Designing a minibinder for bacterial phosphoribosylpyrophosphate synthetase

Target sequence: MELHAYQTVADAVRDLEKRGFTANFEMIDKKFQAAGSGRTFMSGDLKIVEHYRFEGASDPEELAVVYAIQAVDGTRGNLVDAYGAYANPDLSAFLKDVPISEP

Starting binder sequence: NEELRRAIRNDRRELGVYLRIIRRLKRKIKKGGGKKREKYEDDLRVIKRAFRRIIVRAIRRIKELIRRLRNQ

Structure prediction before any mutation:
């Protein structure tokens, strides 16, 4: 895996999409799903392949985490969450059980 | 219904991330953007696409919450 340092959320999302992380993952009623397919995933079905924190250093308005996620069925997608106090607690709790791959 | 309300609140949090980025990009483009104008416009397209997906998701959840409250 390449190590990447993105300046902005847009840079991260653009590059991840170019690299095939194009699925739109979402939490619906405690289910983690890929939109469109309706396929539901448990935390054990997923790996966080990459994650990038934007803590306001490069752009004071960008307080976010971008995740690159791969599922066992080969689905790859990206996901953006707020960083810090405004982070999605349901998503954070779910992702705590998702293995993180080394970059 | 509390899980659904929580999901809607979390959607609002995520939308806030994108909205702040959109506002900043629009400011940079209005100031002329200089050599980076095309990049800023492309960044805006990337961010707006994601923002619109979350809006659609949030509206769907709000409609479902209203439906559930009417059926109680």
């Amino acid at each position: 895996m390449e190590l990447h340092a993105y300046q902005t959320v847009a840079d991260a999302v653009r590059d991840l999409e170019k690299r095939g992380f194009t699925a739109n993952f979402e939490m619906i009623d405690k289910k983690f799903q890929a939109a469109g397919s309706g396929r539901t995933f448990m935390s054990g079905d997923l790996k966080i392949v990459e994650h990038y924190r934007f803590e306001g250093a490069s752009d004071p308005e960008e307080l976010a985490v971008v995740y690159a996620i791969q599922a066992v069925d080969g689905t790859r997608g990206n996901l953006v969450d707020a960083y810090g106090a405004y982070a999605n607690p349901d998503l954070s709790a779910f992702l705590k059980d998702v293995p993180i791959s080394e970059p | 219904n509390e899980e659904l309300r929580r999901a809607i609140r979390n959607d609002r949090r995520e939308l806030g991330v994108y909205l702040r980025i959109i506002r900043r990009l629009k400011r940079k483009i209005k100031k002329g953007g200089g050599k980076k104008r095309e990049k800023y416009e492309d960044d805006l397209r990337v961010i707006k696409r994601a923002f619109r997906r979350i809006i659609v998701r949030a509206i769907r959840r709000i409609k479902e919450l209203i439906r559930r409250l009417r059926n109680q």

The target is a bacterial phosphoribosylpyrophosphate synthetase, or possibly one domain of it, and the 72-residue binder meets it with two helices. The first lies across target strand residues Val80 and Ala82 and reaches the loop carrying Tyr86 and Asn88. The second follows a target helix that offers nonpolar Val9, Ala10 and Val13 among charged Asp11, Arg14 and Glu17, then continues toward the strand bearing Asn24 and Glu26.

All structures here are computed models, and all binding outcomes are predictions drawn from them, not measurements. Each design is made from and compared with the template, the best binder so far, which is initially the starting sequence. Swaps always refer to the binder.

1. What effect does p.Glu14Gln have on affinity for the target? No discernible effect is predicted. In the binder's first helix, Glu14 only grazes target Val80, whereas Gln14 hydrogen-bonds to its backbone. The binder also shifts: its Arg6 trades a salt bridge with target Asp90 for one with Asp29, and some packing on target Asn88 and Glu62 disappears. Gains and losses may cancel, and the template stays the same.

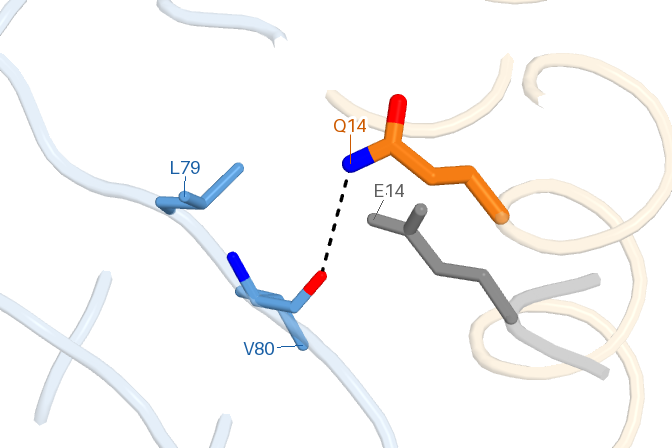
The p.Glu14Gln swap is shown beside target Leu79 and Val80, with the old side chain gray, the new one orange and target residues blue. These views use one predicted model apiece and draw its polar contacts as dashes; the text goes by what most predictions agree on, which may be fewer bonds.

2. In what direction, if any, does p.Arg53Leu move binding? Downward, according to the prediction. Arg53, in the binder's second helix, rests against target Asn24, and with leucine there the binder cannot be placed reliably. A shorter, nonpolar side chain probably suits this polar spot less well. The template keeps Arg53.

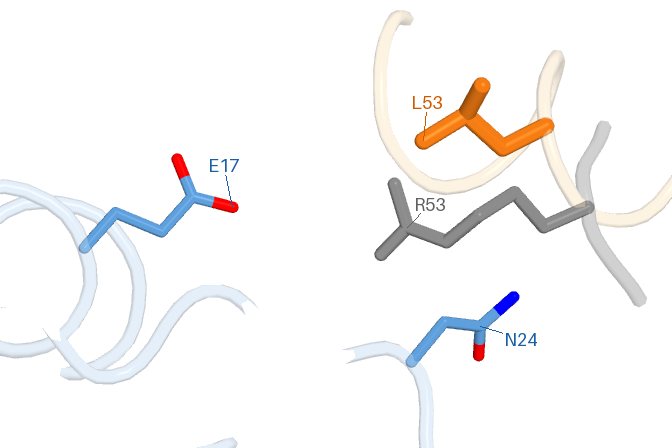
The p.Arg53Leu swap is shown with target Glu17 and Asn24.

3. Is the p.Asn10Gly design a stronger binder? Yes, it is predicted to be stronger. Asn10, in the binder's first helix, packs against target Asn88 and hydrogen-bonds to it, while glycine hardly reaches it. However, binder Arg13 gains hydrogen bonds to the backbone of target Tyr86 and Ala87, and binder Glu3 settles against target Asp29. Removing the side chain may give Arg13 a better approach to the loop. This design becomes the template.

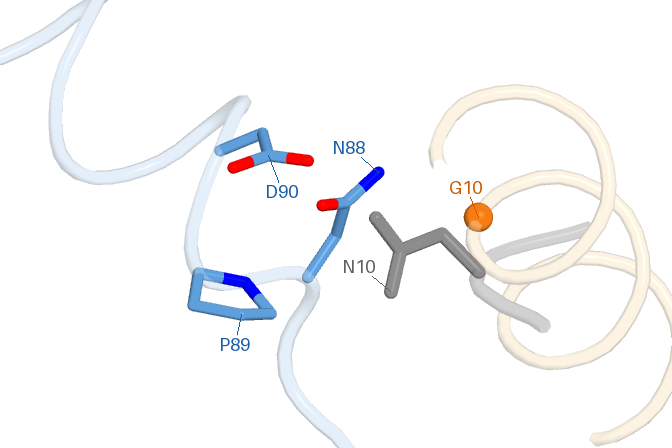
The p.Asn10Gly swap is shown with target Asn88, Pro89 and Asp90.

4. What happens to binding when p.Glu14Gln is made in this template? It is predicted to fall sharply. Binder Glu14 again skims target Val80, but this time Gln14 merely brushes target Phe25, Leu79 and Val80, forming no hydrogen bond. Binder Arg20 and Arg24 gain contacts with target Glu61 and Glu62, while binder Glu3 leaves target Asp29 and binder Arg6 loses its salt bridge to target Asp90. The effect of a swap appears to depend on its neighbors, here binder Gly10. The template is unchanged.

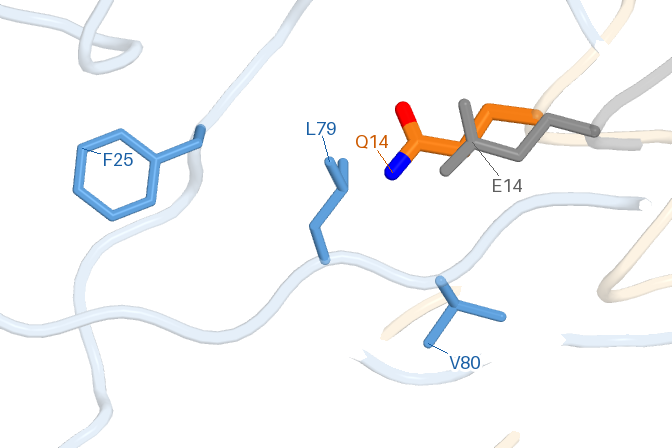
The p.Glu14Gln swap is shown with target Phe25, Leu79 and Val80.

5. Does p.Lys39Asp give a binder at least as good as the template? No, its predicted binding falls far short. Lys39, in the binder's second helix, forms a salt bridge with target Asp11, although it also lies near positive target Arg14. With aspartate, no dependable binding arrangement emerges. The charge reversal probably turns attraction to Asp11 into repulsion, which any benefit near Arg14 fails to offset. Lys39 stays.

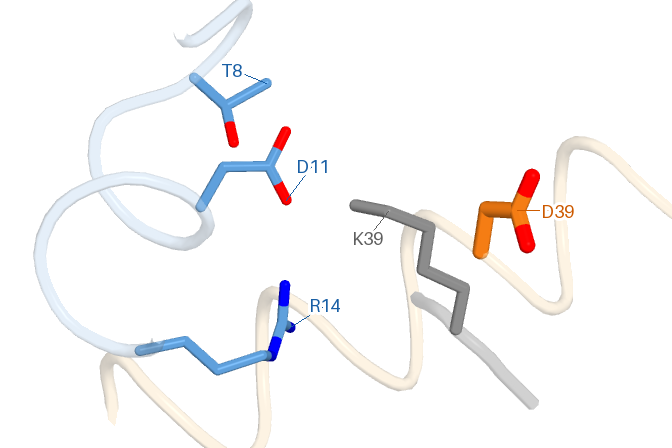
The p.Lys39Asp swap is shown with target Thr8, Asp11 and Arg14.

6. If the binder carries p.Arg60Leu, does binding get stronger? No, it is expected to weaken greatly. Farther along the second helix, binder Arg60 makes a salt bridge with target Glu26. Leucine has neither the charge nor the reach for that pairing, which may explain why the binder's position becomes uncertain. The swap is dropped.

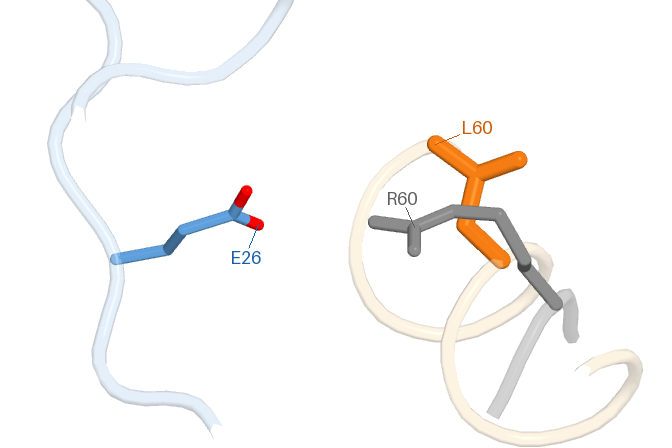
The p.Arg60Leu swap is shown with target Glu26.

7. How does p.Glu14Gln/p.Arg57Gln/p.Ile66Leu affect affinity? Predicted affinity increases. The binder shifts, and where its Glu14 scarcely met target Val80, Gln14 hydrogen-bonds to that backbone and packs against target Glu26. In the second helix, binder position 57 leaves Glu26 to lie on target Ala35 and hydrogen-bond to the backbone of Gly36. Neither isoleucine nor leucine at binder position 66 has a lasting target contact. Binder Arg6 moves its salt bridge from target Asp90 to Asp29, and binder Val17 gains packing on target Asp81. Glutamine's neutral amide is a plausible match for exposed backbone, but no single swap can take the credit. All three enter the template, joining Gly10.

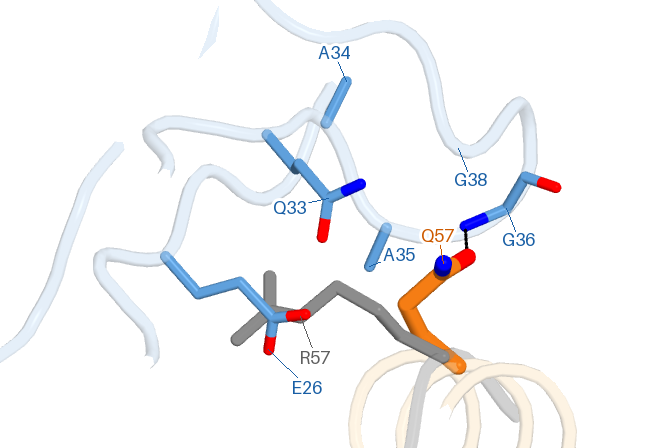
The p.Arg57Gln swap is shown with target Glu26, Gln33, Ala34, Ala35, Gly36 and Gly38, with the old binder laid onto the new pose.

8. Which way, if at all, does p.Val17Ala/p.Tyr18Trp/p.Ile21Pro move binding? Steeply downward, in the prediction. These residues form a hydrophobic patch on the binder's first helix: Val17 lies on target Val80 and Asp81, Tyr18 on target Val80, and Ile21 on target Val9. The altered binder finds no convincing placement. Alanine may leave a gap, tryptophan may crowd the surface and proline may disrupt the helix, though their effects cannot be separated. None is kept.

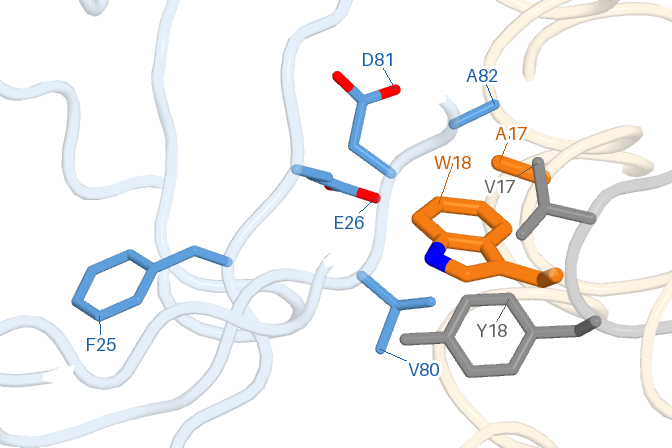
The p.Val17Ala/p.Tyr18Trp swaps are shown with target Phe25, Glu26, Val80, Asp81 and Ala82.

9. Is p.Glu3Leu/p.Val46Glu/p.Gln57His a stronger binder? No, it is predicted to be much weaker. Binder Val46 sits against target Val13 and Arg14; glutamate keeps only the Arg14 packing and brings negative charge close to target Glu17. Binder His57 touches target Ala35 and Gly36 but lacks glutamine's backbone hydrogen bond, and binder position 3 loses its faint contact with target Asp29. Placing an acid at a nonpolar contact beside another acid is a plausible cost, although the other swaps may contribute. The template stands.

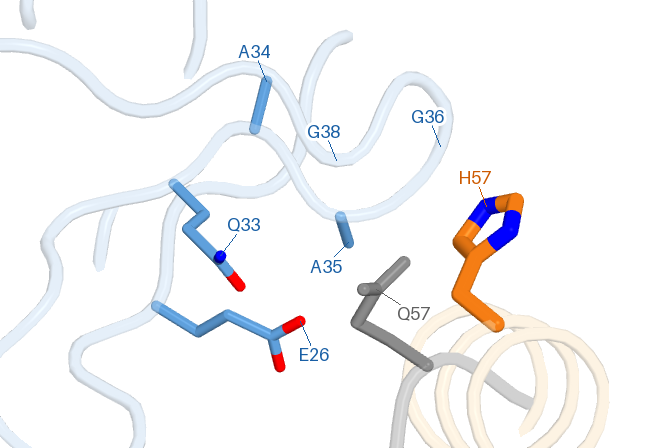
The p.Gln57His swap is shown with target Glu26, Gln33, Ala34, Ala35, Gly36 and Gly38.

10. What happens to binding in the p.Tyr18Ile/p.Asp43Ile/p.Ala50Ser design? It is expected to drop a long way. In the template, binder Tyr18 covers target Val80, binder Asp43 rests on target Ala10 and forms a salt bridge with Arg14, and binder Ala50 just reaches target Asn24. The new complex is too uncertain to read contacts from. Losing the salt bridge or the aromatic packing could be responsible, even though isoleucine removes a like charge near target Asp11. These swaps are discarded.

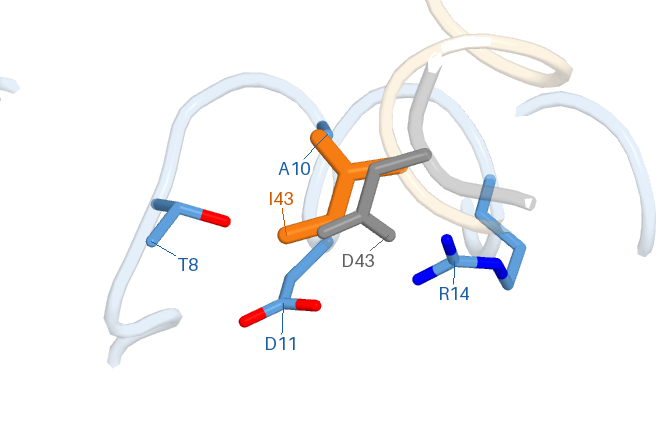
The p.Asp43Ile swap is shown with target Thr8, Ala10, Asp11 and Arg14, with the variant laid onto the earlier design's pose.

11. Does p.Ile55Phe at least match the template? No, its computed binding is far poorer. Position 55, in the binder's second helix, has no persistent target contact with either side chain, so direct contacts do not explain the result. Nearby, binder Ile54 and Arg61 lose their contacts with target Glu26, and binder Arg60 loses its hydrogen bond to the backbone of target Gly36. The larger ring may disturb how this stretch of helix sits. Ile55 remains.

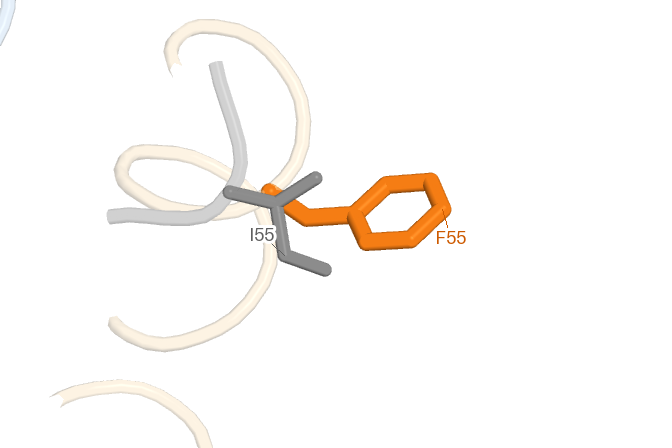
The p.Ile55Phe swap is shown with no target residue close enough to be drawn.

12. If the binder carries p.Lys39Tyr, does it hold the target more tightly? No, a much weaker hold is predicted. Binder Tyr39 packs against target Asp11 and hydrogen-bonds to it, but lysine's salt bridge is gone. Binder Gln57 gains a hydrogen bond to target Glu26, while the contacts lost in design 11 disappear here too. Together with the aspartate result, this suggests that position 39 needs positive charge, and that a neutral hydrogen bond is no substitute. The template keeps lysine.

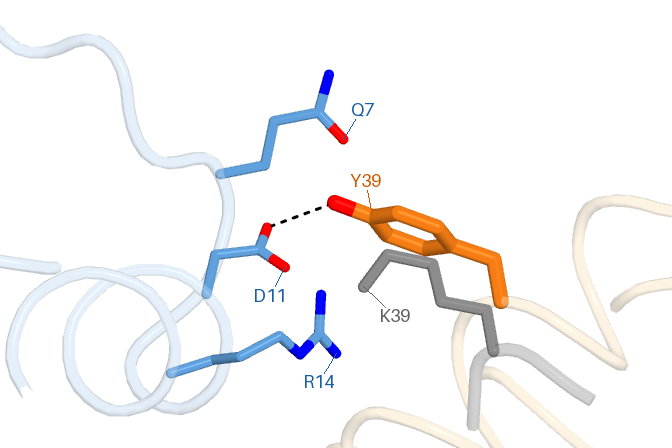
The p.Lys39Tyr swap is shown with target Gln7, Asp11 and Arg14.

13. What is the effect of p.Ala7Pro/p.Arg13Met/p.Arg20Gln on affinity? Computed affinity decreases. Binder Arg13 forms a salt bridge with target Asp81, hydrogen-bonds to the backbone of Tyr86 and leans on Asn88; methionine offers only packing on Tyr86 and Asn88. Binder Arg20 touches target Glu61 and bonds to its backbone, contacts that the shorter glutamine loses. Binder Pro7 gives up alanine's glancing contact with target Ile28 and may strain the first helix. Any of these changes could contribute, and none is carried forward.

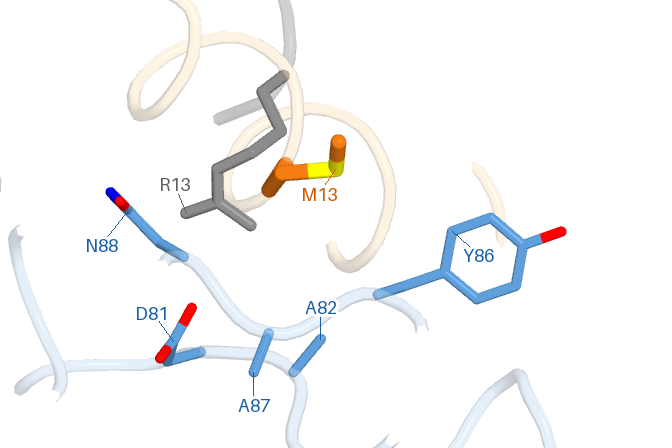
The p.Arg13Met swap is shown with target Asp81, Ala82, Tyr86, Ala87 and Asn88.

14. In what direction, if any, does p.Arg53Glu move binding? The predicted direction is downward. In this template, binder Arg53 hydrogen-bonds to target Asn24 and the backbone of Thr22. Glutamate instead lies against target Ala35 and Gly36, and binder Gln57 and Arg60 lose their bonds to the Gly36 backbone, with Gln57 switching to that of Ala35. Like leucine earlier, glutamate lacks arginine's long, hydrogen-bond-donating side chain, which may account for both results. Arg53 is retained.

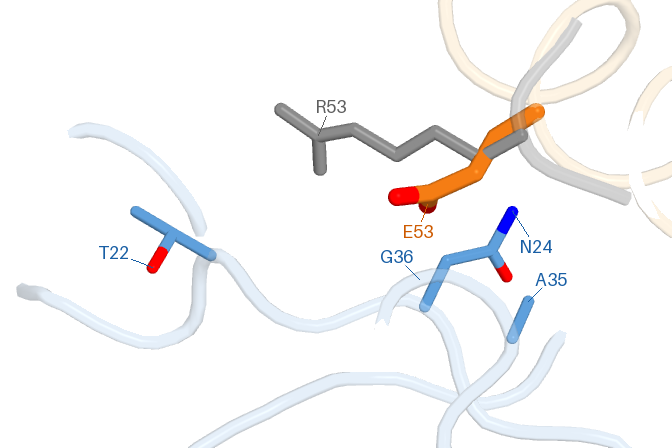
The p.Arg53Glu swap is shown with target Thr22, Asn24, Ala35 and Gly36.

15. Is the p.Ile47Gln design a stronger binder? No, it is modelled as far weaker. Ile47, in the binder's second helix, presses against target Ala10, and with glutamine the model offers no trustworthy arrangement of the partners. A polar amide is probably a poor match for this small hydrophobic surface. The swap is not adopted.

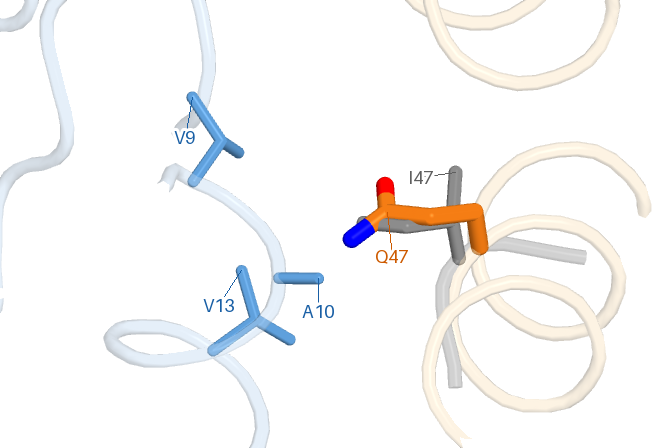
The p.Ile47Gln swap is shown with target Val9, Ala10 and Val13, with the variant laid onto the earlier design's pose.

16. If the binder carries p.Arg6Tyr/p.Lys39Met/p.Arg53Lys, does binding strengthen? No, it is predicted to weaken severely. Binder Tyr6 packs against target Asp29 and Asp90 and hydrogen-bonds to Asp90, but lacks arginine's salt bridge to Asp29. Binder Met39 loses the salt bridge to target Asp11 and makes no stable contact in its place. Binder Lys53 preserves the hydrogen bonds to target Thr22 and Asn24. The lost charge pairs seem the likelier cause, consistent with the other swaps at position 39, though this design does not isolate them. The template is unchanged.

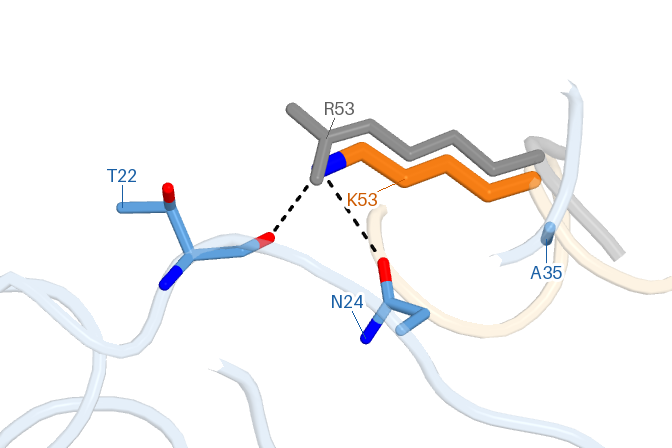
The p.Arg53Lys swap is shown with target Thr22, Asn24 and Ala35.

The best binder overall is design 7, which carries p.Asn10Gly/p.Glu14Gln/p.Arg57Gln/p.Ile66Leu. It is predicted to bind far better than the starting binder, and its interface is modelled with confidence.

Final binder sequence: NEELRRAIRGDRRQLGVYLRIIRRLKRKIKKGGGKKREKYEDDLRVIKRAFRRIIVQAIRRIKELLRRLRNQ

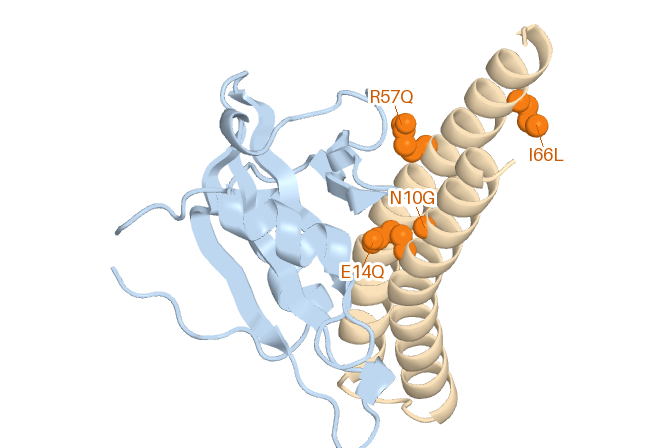
The whole final complex is shown with the target pale blue, the binder pale orange and the side chains that differ from the start as orange spheres.

Against this target, the predictions favor hydrophobic contacts bordered by charged and hydrogen-bonding side chains. Binder Val17, Tyr18 and Ile21 cover target Val80 and Val9, while binder Val46 and Ile47 cover target Val13 and Ala10. Of these binder residues, only Ile47 is tested alone. Around them, the largely acidic surface favors positive partners, most clearly binder Lys39 for target Asp11. Combined swaps also point to binder Arg6 for target Asp29 and binder Arg13 for target Asp81. Target Arg14 is the exception, pairing with the binder's acidic Asp42 and Asp43.

Along the target's strands and loops, the predictions favor long hydrogen-bond donors at binder positions 53 and 60, and glycine over asparagine at position 10. Binder Gln14 and Gln57 bond to the backbone of target Val80 and Gly36, but their benefit is seen only together and with Leu66; Gln14 without those partners is neutral or strongly harmful, depending on the template. The predictions argue against removing or reversing the positive charges at binder positions 39, 53 and 60, making the hydrophobic contacts polar, or putting a bulky ring at position 55, even though it makes no steady contact with the target. More tentatively, they also argue against proline in the first helix.